# Substitutions in a nanobody against an Enterococcus iron-sulfur cluster biosynthesis family protein

The target was an iron-sulfur cluster biosynthesis family protein from Enterococcus.

Target sequence: MRILLDEAAKAKLLSYLGSDKVLLLTFEDGVGPYSQHAMIHMQTQFSINIISSKMEKNDYNEKIPSEIGDFWIKGYSKEELQEELRIKFNPRLSTFSLSGEGGMIDDNLGLIDFTKN

Starting nanobody, numbered sequentially along the chain: EVQLVESGGGLVQAGGSLRLSCAASGFLPGILARTWYRQAPGKEREWVAAILSSGSTVYADSVKGRFTISRDNSKNTVYLQMNSLKPEDTAVYYCNVVKLRGSERVEDYWGQGTQVTVSS

Co-folded model of the target and the binder:
């Protein structure tokens, strides 16, 4: 599996990254400390999270390489993902999207920075 | 290990121009972005402009049309051309590198900063 990013997504995410930061791709199923809510309808939802290297990530036991470093995932959530993932950012709407070779996965992919309290 | 040295700061009148330089030393594989930040006294550090490894440039709204980021890869140097300077541009300007070390590590490096003062 790999994640490709458009240039806008790279620019946006790199402004949050640094030596003590870790990227997550969180399946929003209500499991673990960083899922903000369970899926409301049978619609798949994810979020991008920034955490500190000191913060707990026990549930995040698998990783997906990208151009900007690894995204850690809850390993079972790969059943909702594909081999070639793409993250895009629309700066006008301040929204991300997640797609794969089979099409759109989440057209409103959130970004939550947990290092800012 | 990467070391960054900023230069080109100084005192300038409003409407004037300055060109900042950020020279990097060391072997720089895995660079993701080179970025200028600034910090005015008593304020948080503010993102200003970045050049990605692809050559794509991105600017904060407050500097668009006035500032231009560029690079010379043969000298491992990034520049910030600052035109139409305003007193609110007064700050210490820092250069930053974000790079990938190995497959999973994102590291950042900072210069010591160069003072820019814009007088009215």
């Amino acid at each position: 599996m790999r994640i490709l990013l458009d240039e806008a997504a790279k620019a946006k995410l790199l402004s949050y990254l640094g030596s003590d930061k870790v990227l997550l791709l969180t399946f929003e199923d209500g499991v673990g400390p960083y899922s903000q809510h369970a899926m409301i309808h049978m619609q798949t939802q994810f979020s991008i999270n920034i955490i500190s290297s000191k913060m707990e990530k026990n549930d995040y036991n698998e990783k997906i390489p990208s151009e900007i470093g690894d995204f850690w995932i809850k390993g079972y959530s790969k059943e909702e993902l594909q081999e070639e993932l793409r993250i895009k950012f629309n700066p006008r709407l301040s929204t991300f999207s997640l797609s794969g070779e089979g099409g759109m996965i989440d057209d409103n992919l959130g970004l939550i920075d947990f290092t800012k309290n | 290990e990467v070391q960054l040295v900023e230069s080109g700061g100084g005192l300038v009148q409003a409407g004037g121009s300055l060109r900042l330089s950020c020279a990097a030393s060391g072997f720089l594989p895995g660079i993701l972005a080179r970025t200028w930040y600034r910090q005015a006294p008593g304020k948080e550090r503010e993102w200003v402009a970045a050049i990605l490894s692809s050559g794509s440039t991105v600017y904060a709204d407050s500097v668009k049309g006035r500032f231009t980021i560029s690079r010379d890869n043969s000298k491992n140097t990034v520049y910030l051309q600052m035109n139409s300077l305003k007193p609110e541009d007064t700050a210490v300007y820092y250069c930053n590198v974000v790079k990938l070390r190995g497959s999973e590590r994102v590291e950042d490096y900072w210069g010591q900063g160069t003072q820019v003062t814009v007088s009215s």

Every structure and outcome here reflects a computational prediction of the interface, and none was measured in an experiment.

## V98K

Predicted affinity was far higher with V98K than for the starting nanobody. In CDR3, V98 had only grazed target L14. The lysine lay against L14 and hydrogen-bonded to the backbone of target L17, probably because its long chain could cover the leucine while delivering an amine to a carbonyl.

Elsewhere, binder W47 gained contact with target S15 and binder L100 with target I68, while binder E104 and V106 lost their packing against target D70 and G18, respectively. This mutant became the running best.

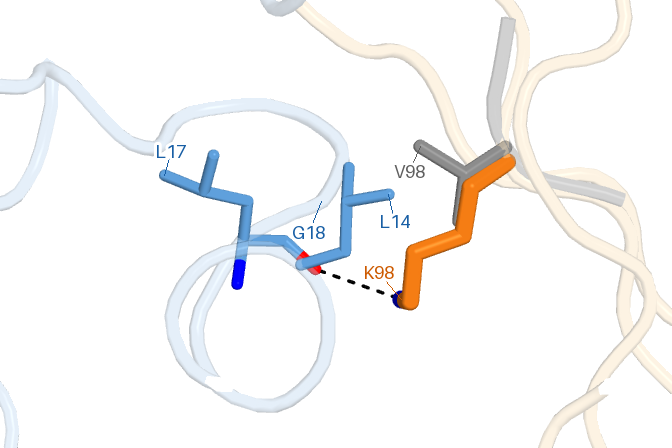
V98K beside target L14, L17 and G18, with the old side chain in gray, the new one in orange and target residues in blue. The close-ups each come from a single predicted structure, whose polar contacts are dashed; the text follows the consensus of the predictions, so the two can differ.

## L32K

The L32K mutant came out behind the running best in the prediction. L32, in CDR1, had rested against target L14 and I68. Lysine kept the L14 contact and added a hydrogen bond to the backbone of target E67, but both it and binder L100 lost contact with I68. The new polar bond apparently did not repay the lost hydrophobic packing.

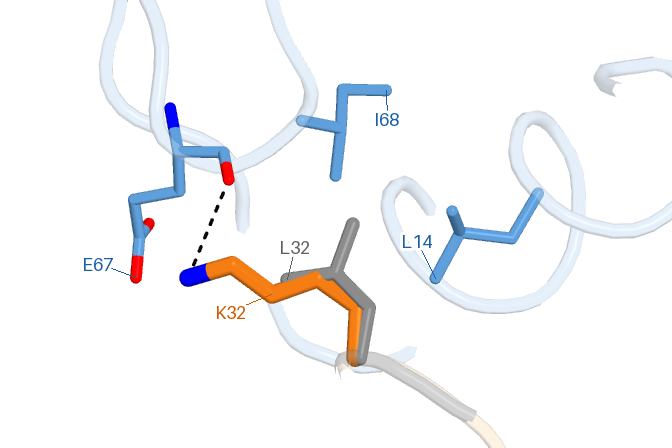
L32K with target L14, E67 and I68.

## D108R

D108R lowered predicted affinity sharply. The CDR3 aspartate had sat against target G18 and formed hydrogen bonds with target S19. The mutant could not be placed reliably on the target, so there were no new contacts to interpret. A long, positive side chain may have been a poor fit where a short, acidic one approached the target backbone.

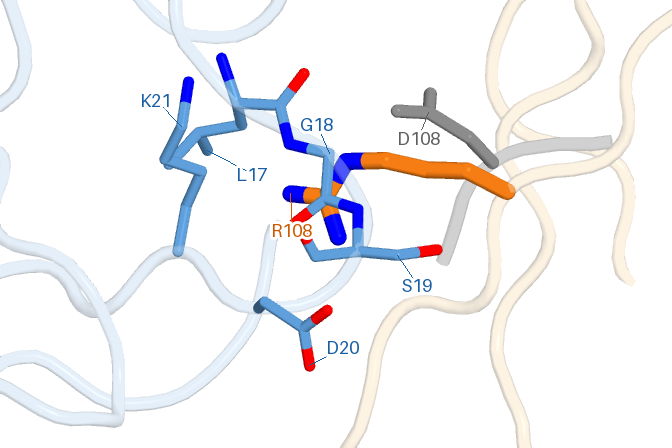
D108R overlaid on the running best's pose, with target L17, G18, S19, D20 and K21.

## L100F

With L100F, the nanobody fell far behind in the prediction. The CDR3 leucine had packed against target I68, whereas phenylalanine lay against target G69. Binder V106 picked up contact with I68, and binder S56 lost its hydrogen bond to target E7. The ring may have been too bulky for the leucine's place, disturbing the fit as far away as CDR2.

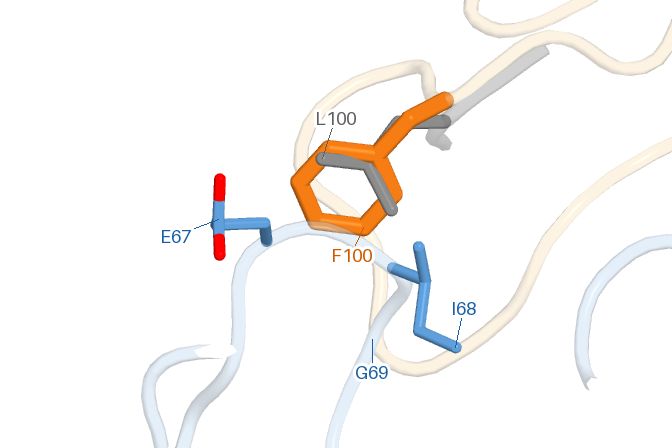
L100F near target E67, I68 and G69.

## A33H

Predicted affinity was much lower for A33H. The CDR1 alanine had made only marginal contact with target L14, and the histidine mutant gave no dependable binding pose. Lack of room for the ring was a plausible cause, though no modelled contacts were available to support it.

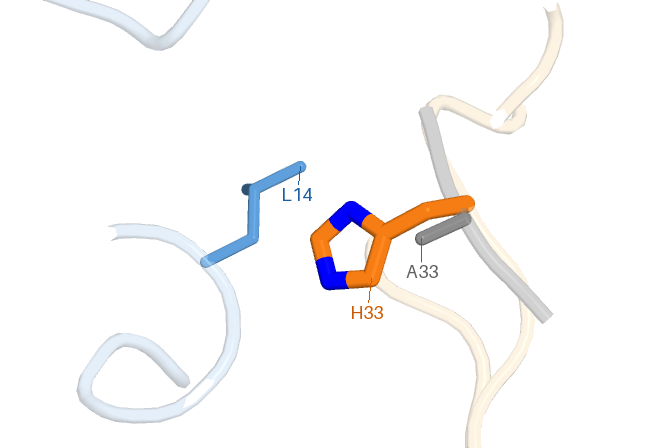
A33H superimposed on the running best's pose, with target L14.

## S103P

S103P came out behind in the prediction. Serine and proline alike only brushed target G69 and D70, so the contacts did not explain the loss. Proline restricts backbone geometry and removes an amide hydrogen, either of which might have disfavored the bound shape of CDR3.

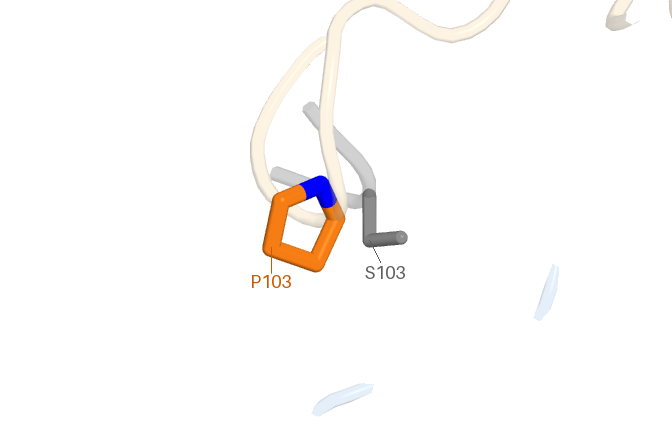
S103P, with no target residue near enough to be drawn.

## S103R

Substituting arginine for S103 left predicted affinity about the same. Like serine, it stayed at the fringe of target G69 and D70. Tolerance of such a large, charged residue suggested that the side chain mattered little here, and that proline's cost had come from the backbone. The running best kept S103.

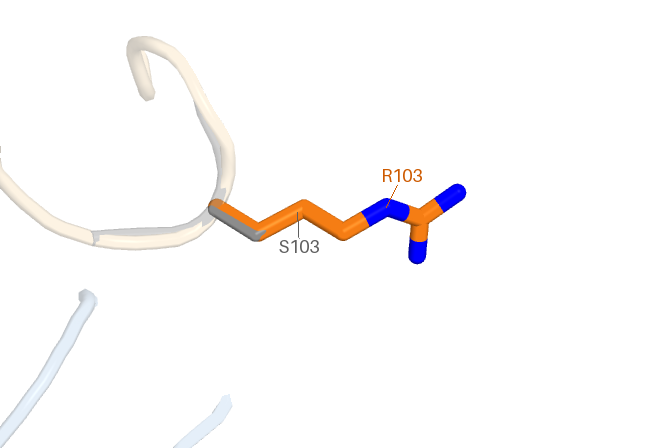
S103R, with no target residue within drawing distance.

## S56R

The S56R mutant finished about level with the running best in the prediction. In CDR2, the serine's hydrogen bond to target E7 gave way to arginine packing against target E7 and A8. No salt bridge appeared despite the opposite charges. The added packing may have offset the lost bond, and the substitution was not carried forward.

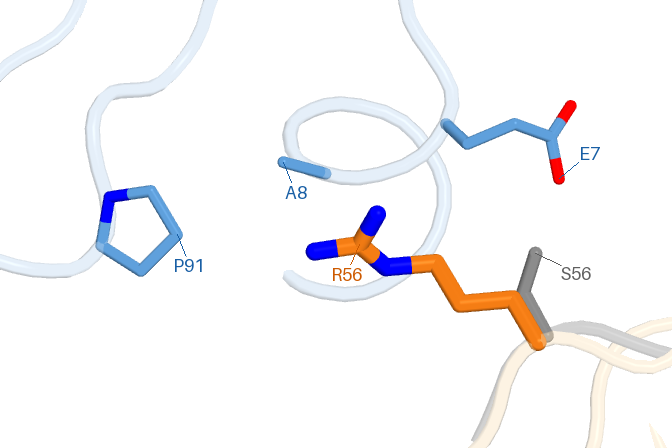
S56R with target E7, A8 and P91.

## S54Y

Predicted affinity dropped with S54Y. This CDR2 serine had also hydrogen-bonded to target E7, but tyrosine only skimmed E7 and target K10. Binder L52 gained contact with K10. Although tyrosine retained a hydroxyl, its ring probably held that group too far out to replace the serine's bond.

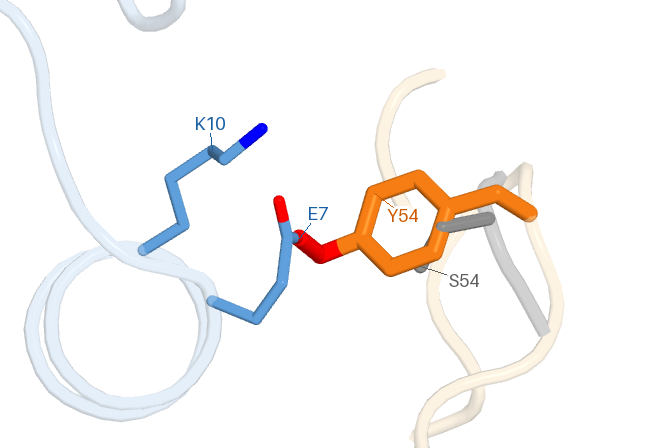
S54Y beside target E7 and K10.

## K98R

K98R put the nanobody far behind in the prediction. Lysine had packed against target L14 while bonding to the backbone of target L17. Arginine bonded to the backbones of both, but its packing moved from L14 to L17. Binder S103 gained a main-chain hydrogen bond with target D70, and binder L100 lost contact with target I68.

Keeping the charge and adding hydrogen bonds was therefore not enough. The broader guanidinium group may have been accommodated at the expense of more valuable hydrophobic contacts.

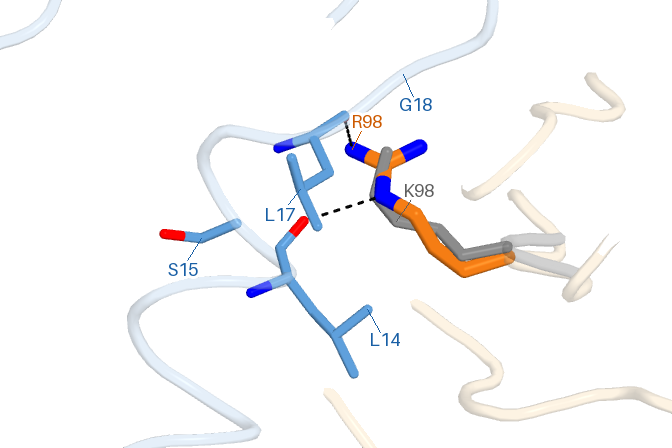
K98R with target L14, S15, L17 and G18.

## S56N

S56N made no appreciable difference to predicted affinity. Asparagine hydrogen-bonded to target E7 as serine had, its amide presumably standing in for the hydroxyl. Together with S56R, this marked position 56 as fairly tolerant. The serine was retained.

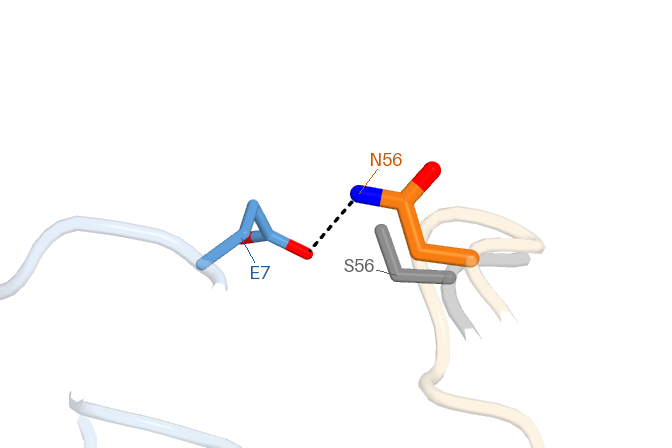
S56N next to target E7.

## R105Q

Predicted affinity was essentially unchanged by R105Q. The CDR3 arginine had scarcely reached target G69, while glutamine formed a hydrogen bond to the backbone of target K21. That bond brought no evident benefit, perhaps because it merely replaced bonds to water. The running best kept R105.

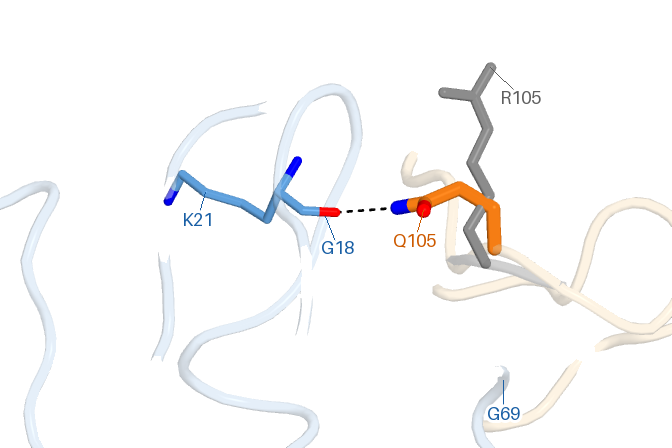
R105Q with target G18, K21 and G69.

## K98I

The K98I mutant had lower predicted affinity than the running best. Isoleucine preserved the packing against target L14, but its side chain could not hydrogen-bond to the backbone of target L17. Binder L100 lost target I68, while binder E104 and V106 regained their original packing against target D70 and G18. Hydrophobic contact with L14 thus seemed to be only part of what lysine supplied.

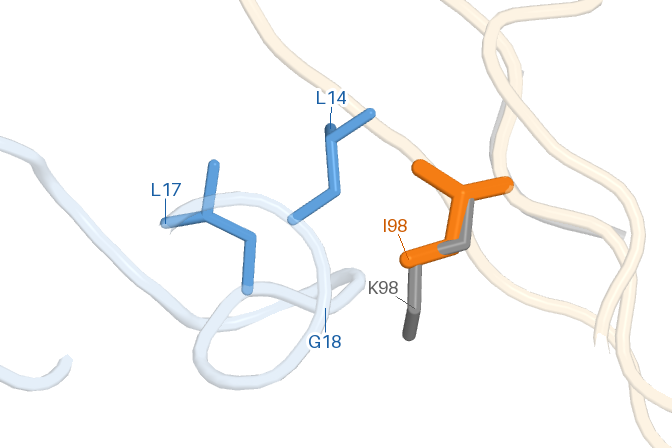
K98I beside target L14, L17 and G18.

## D108S

D108S trailed the running best in the prediction. Serine kept the contact with target G18 and the hydrogen bond from its own backbone to target S19. It lacked the bond that the aspartate side chain had made to the S19 backbone. This pointed to a role for the carboxylate, a good acceptor for a backbone amide that neither serine nor arginine could offer.

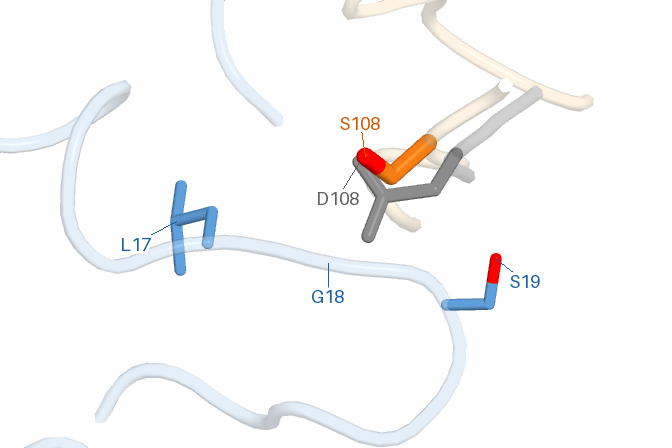
D108S with target L17, G18 and S19.

## L32I

Exchanging L32 for isoleucine reduced predicted affinity. Both isomers packed against target L14 and I68, and binder E104 gained contact with target D70, so the contacts offered no clear explanation. Branching closer to the backbone may have altered the fit to this hydrophobic patch or the shape of CDR1.

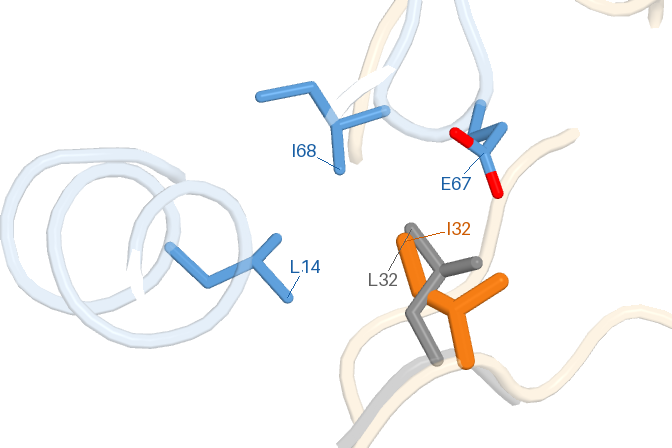
L32I near target L14, E67 and I68.

## A33G

The prediction placed A33G behind the running best. Glycine, like alanine, hardly met target L14, but other contacts changed. Binder L32 lost its packing against L14 and binder L100 against target I68, while binder L52 gained target K10. Read alongside A33H, this suggested that alanine was small enough to fit yet restrained the backbone enough to position nearby side chains.

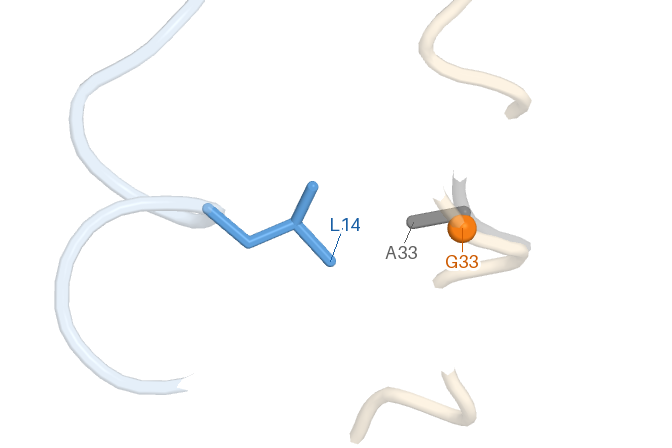
A33G with target L14.

## V58F

V58F came out ahead in the prediction. In CDR2, valine had packed only against target A11, whereas phenylalanine covered target E7, A8 and A11. The small alanine side chains probably left a shallow helical face on which a broad ring could lie. The substitution was carried forward alongside V98K.

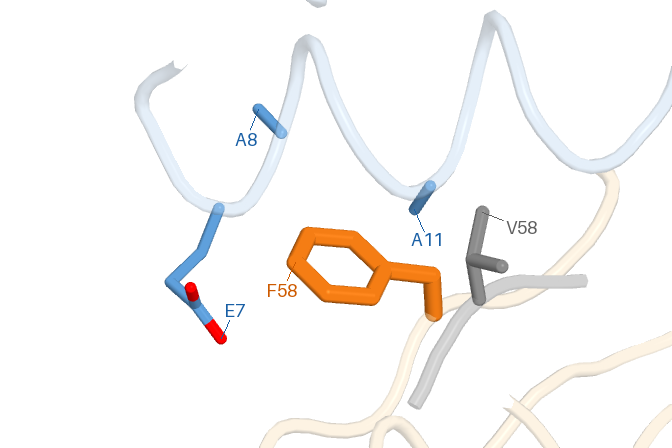
V58F beside target E7, A8 and A11.

## V98K+V58F

The best design overall was V98K+V58F, with far higher predicted affinity than the starting nanobody and a confidently modelled interface.

Final sequence: EVQLVESGGGLVQAGGSLRLSCAASGFLPGILARTWYRQAPGKEREWVAAILSSGSTFYADSVKGRFTISRDNSKNTVYLQMNSLKPEDTAVYYCNVKKLRGSERVEDYWGQGTQVTVSS

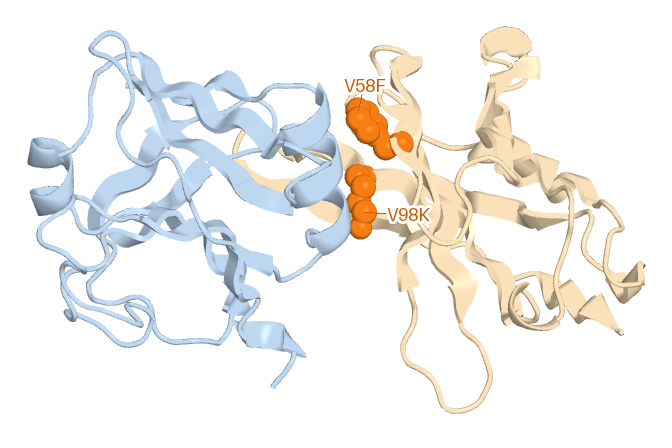
The whole final complex, with the target in pale blue, the binder in pale orange and the V98K+V58F side chains as orange spheres.

The predictions favored a binder that covered target L14 and I68 while hydrogen-bonding to the target backbone from L17 to S19. At binder position 98, only lysine among the residues tried combined L14 packing with a bond to L17. Leucines were preferred at binder positions 32 and 100, apparently supported by alanine at 33, and aspartate at 108 suited target G18 and S19.

Along the target helix bearing E7, A8 and A11, the predictions favored a small hydrogen-bond donor at binder position 54 and an aromatic ring at 58. Binder positions 56, 103 and 105 accepted some substitutions without gain. In the final model, binder Y37 and W47 also met target S15, binder L52 met target E7 and A11, binder V106 met target L14 and L17, and the binder E104 backbone bonded to that of target D70. Those positions were never varied, so their preferences remained unknown.

The predictions disfavored bulkier residues at binder positions 33, 54, 100 and 108, as well as glycine at 33, proline at 103 and loss of the carboxylate at 108. Even the conservative substitutions L32I and K98R lowered predicted affinity, and added hydrogen bonds did not rescue mutants that gave up packing against target L14 or I68.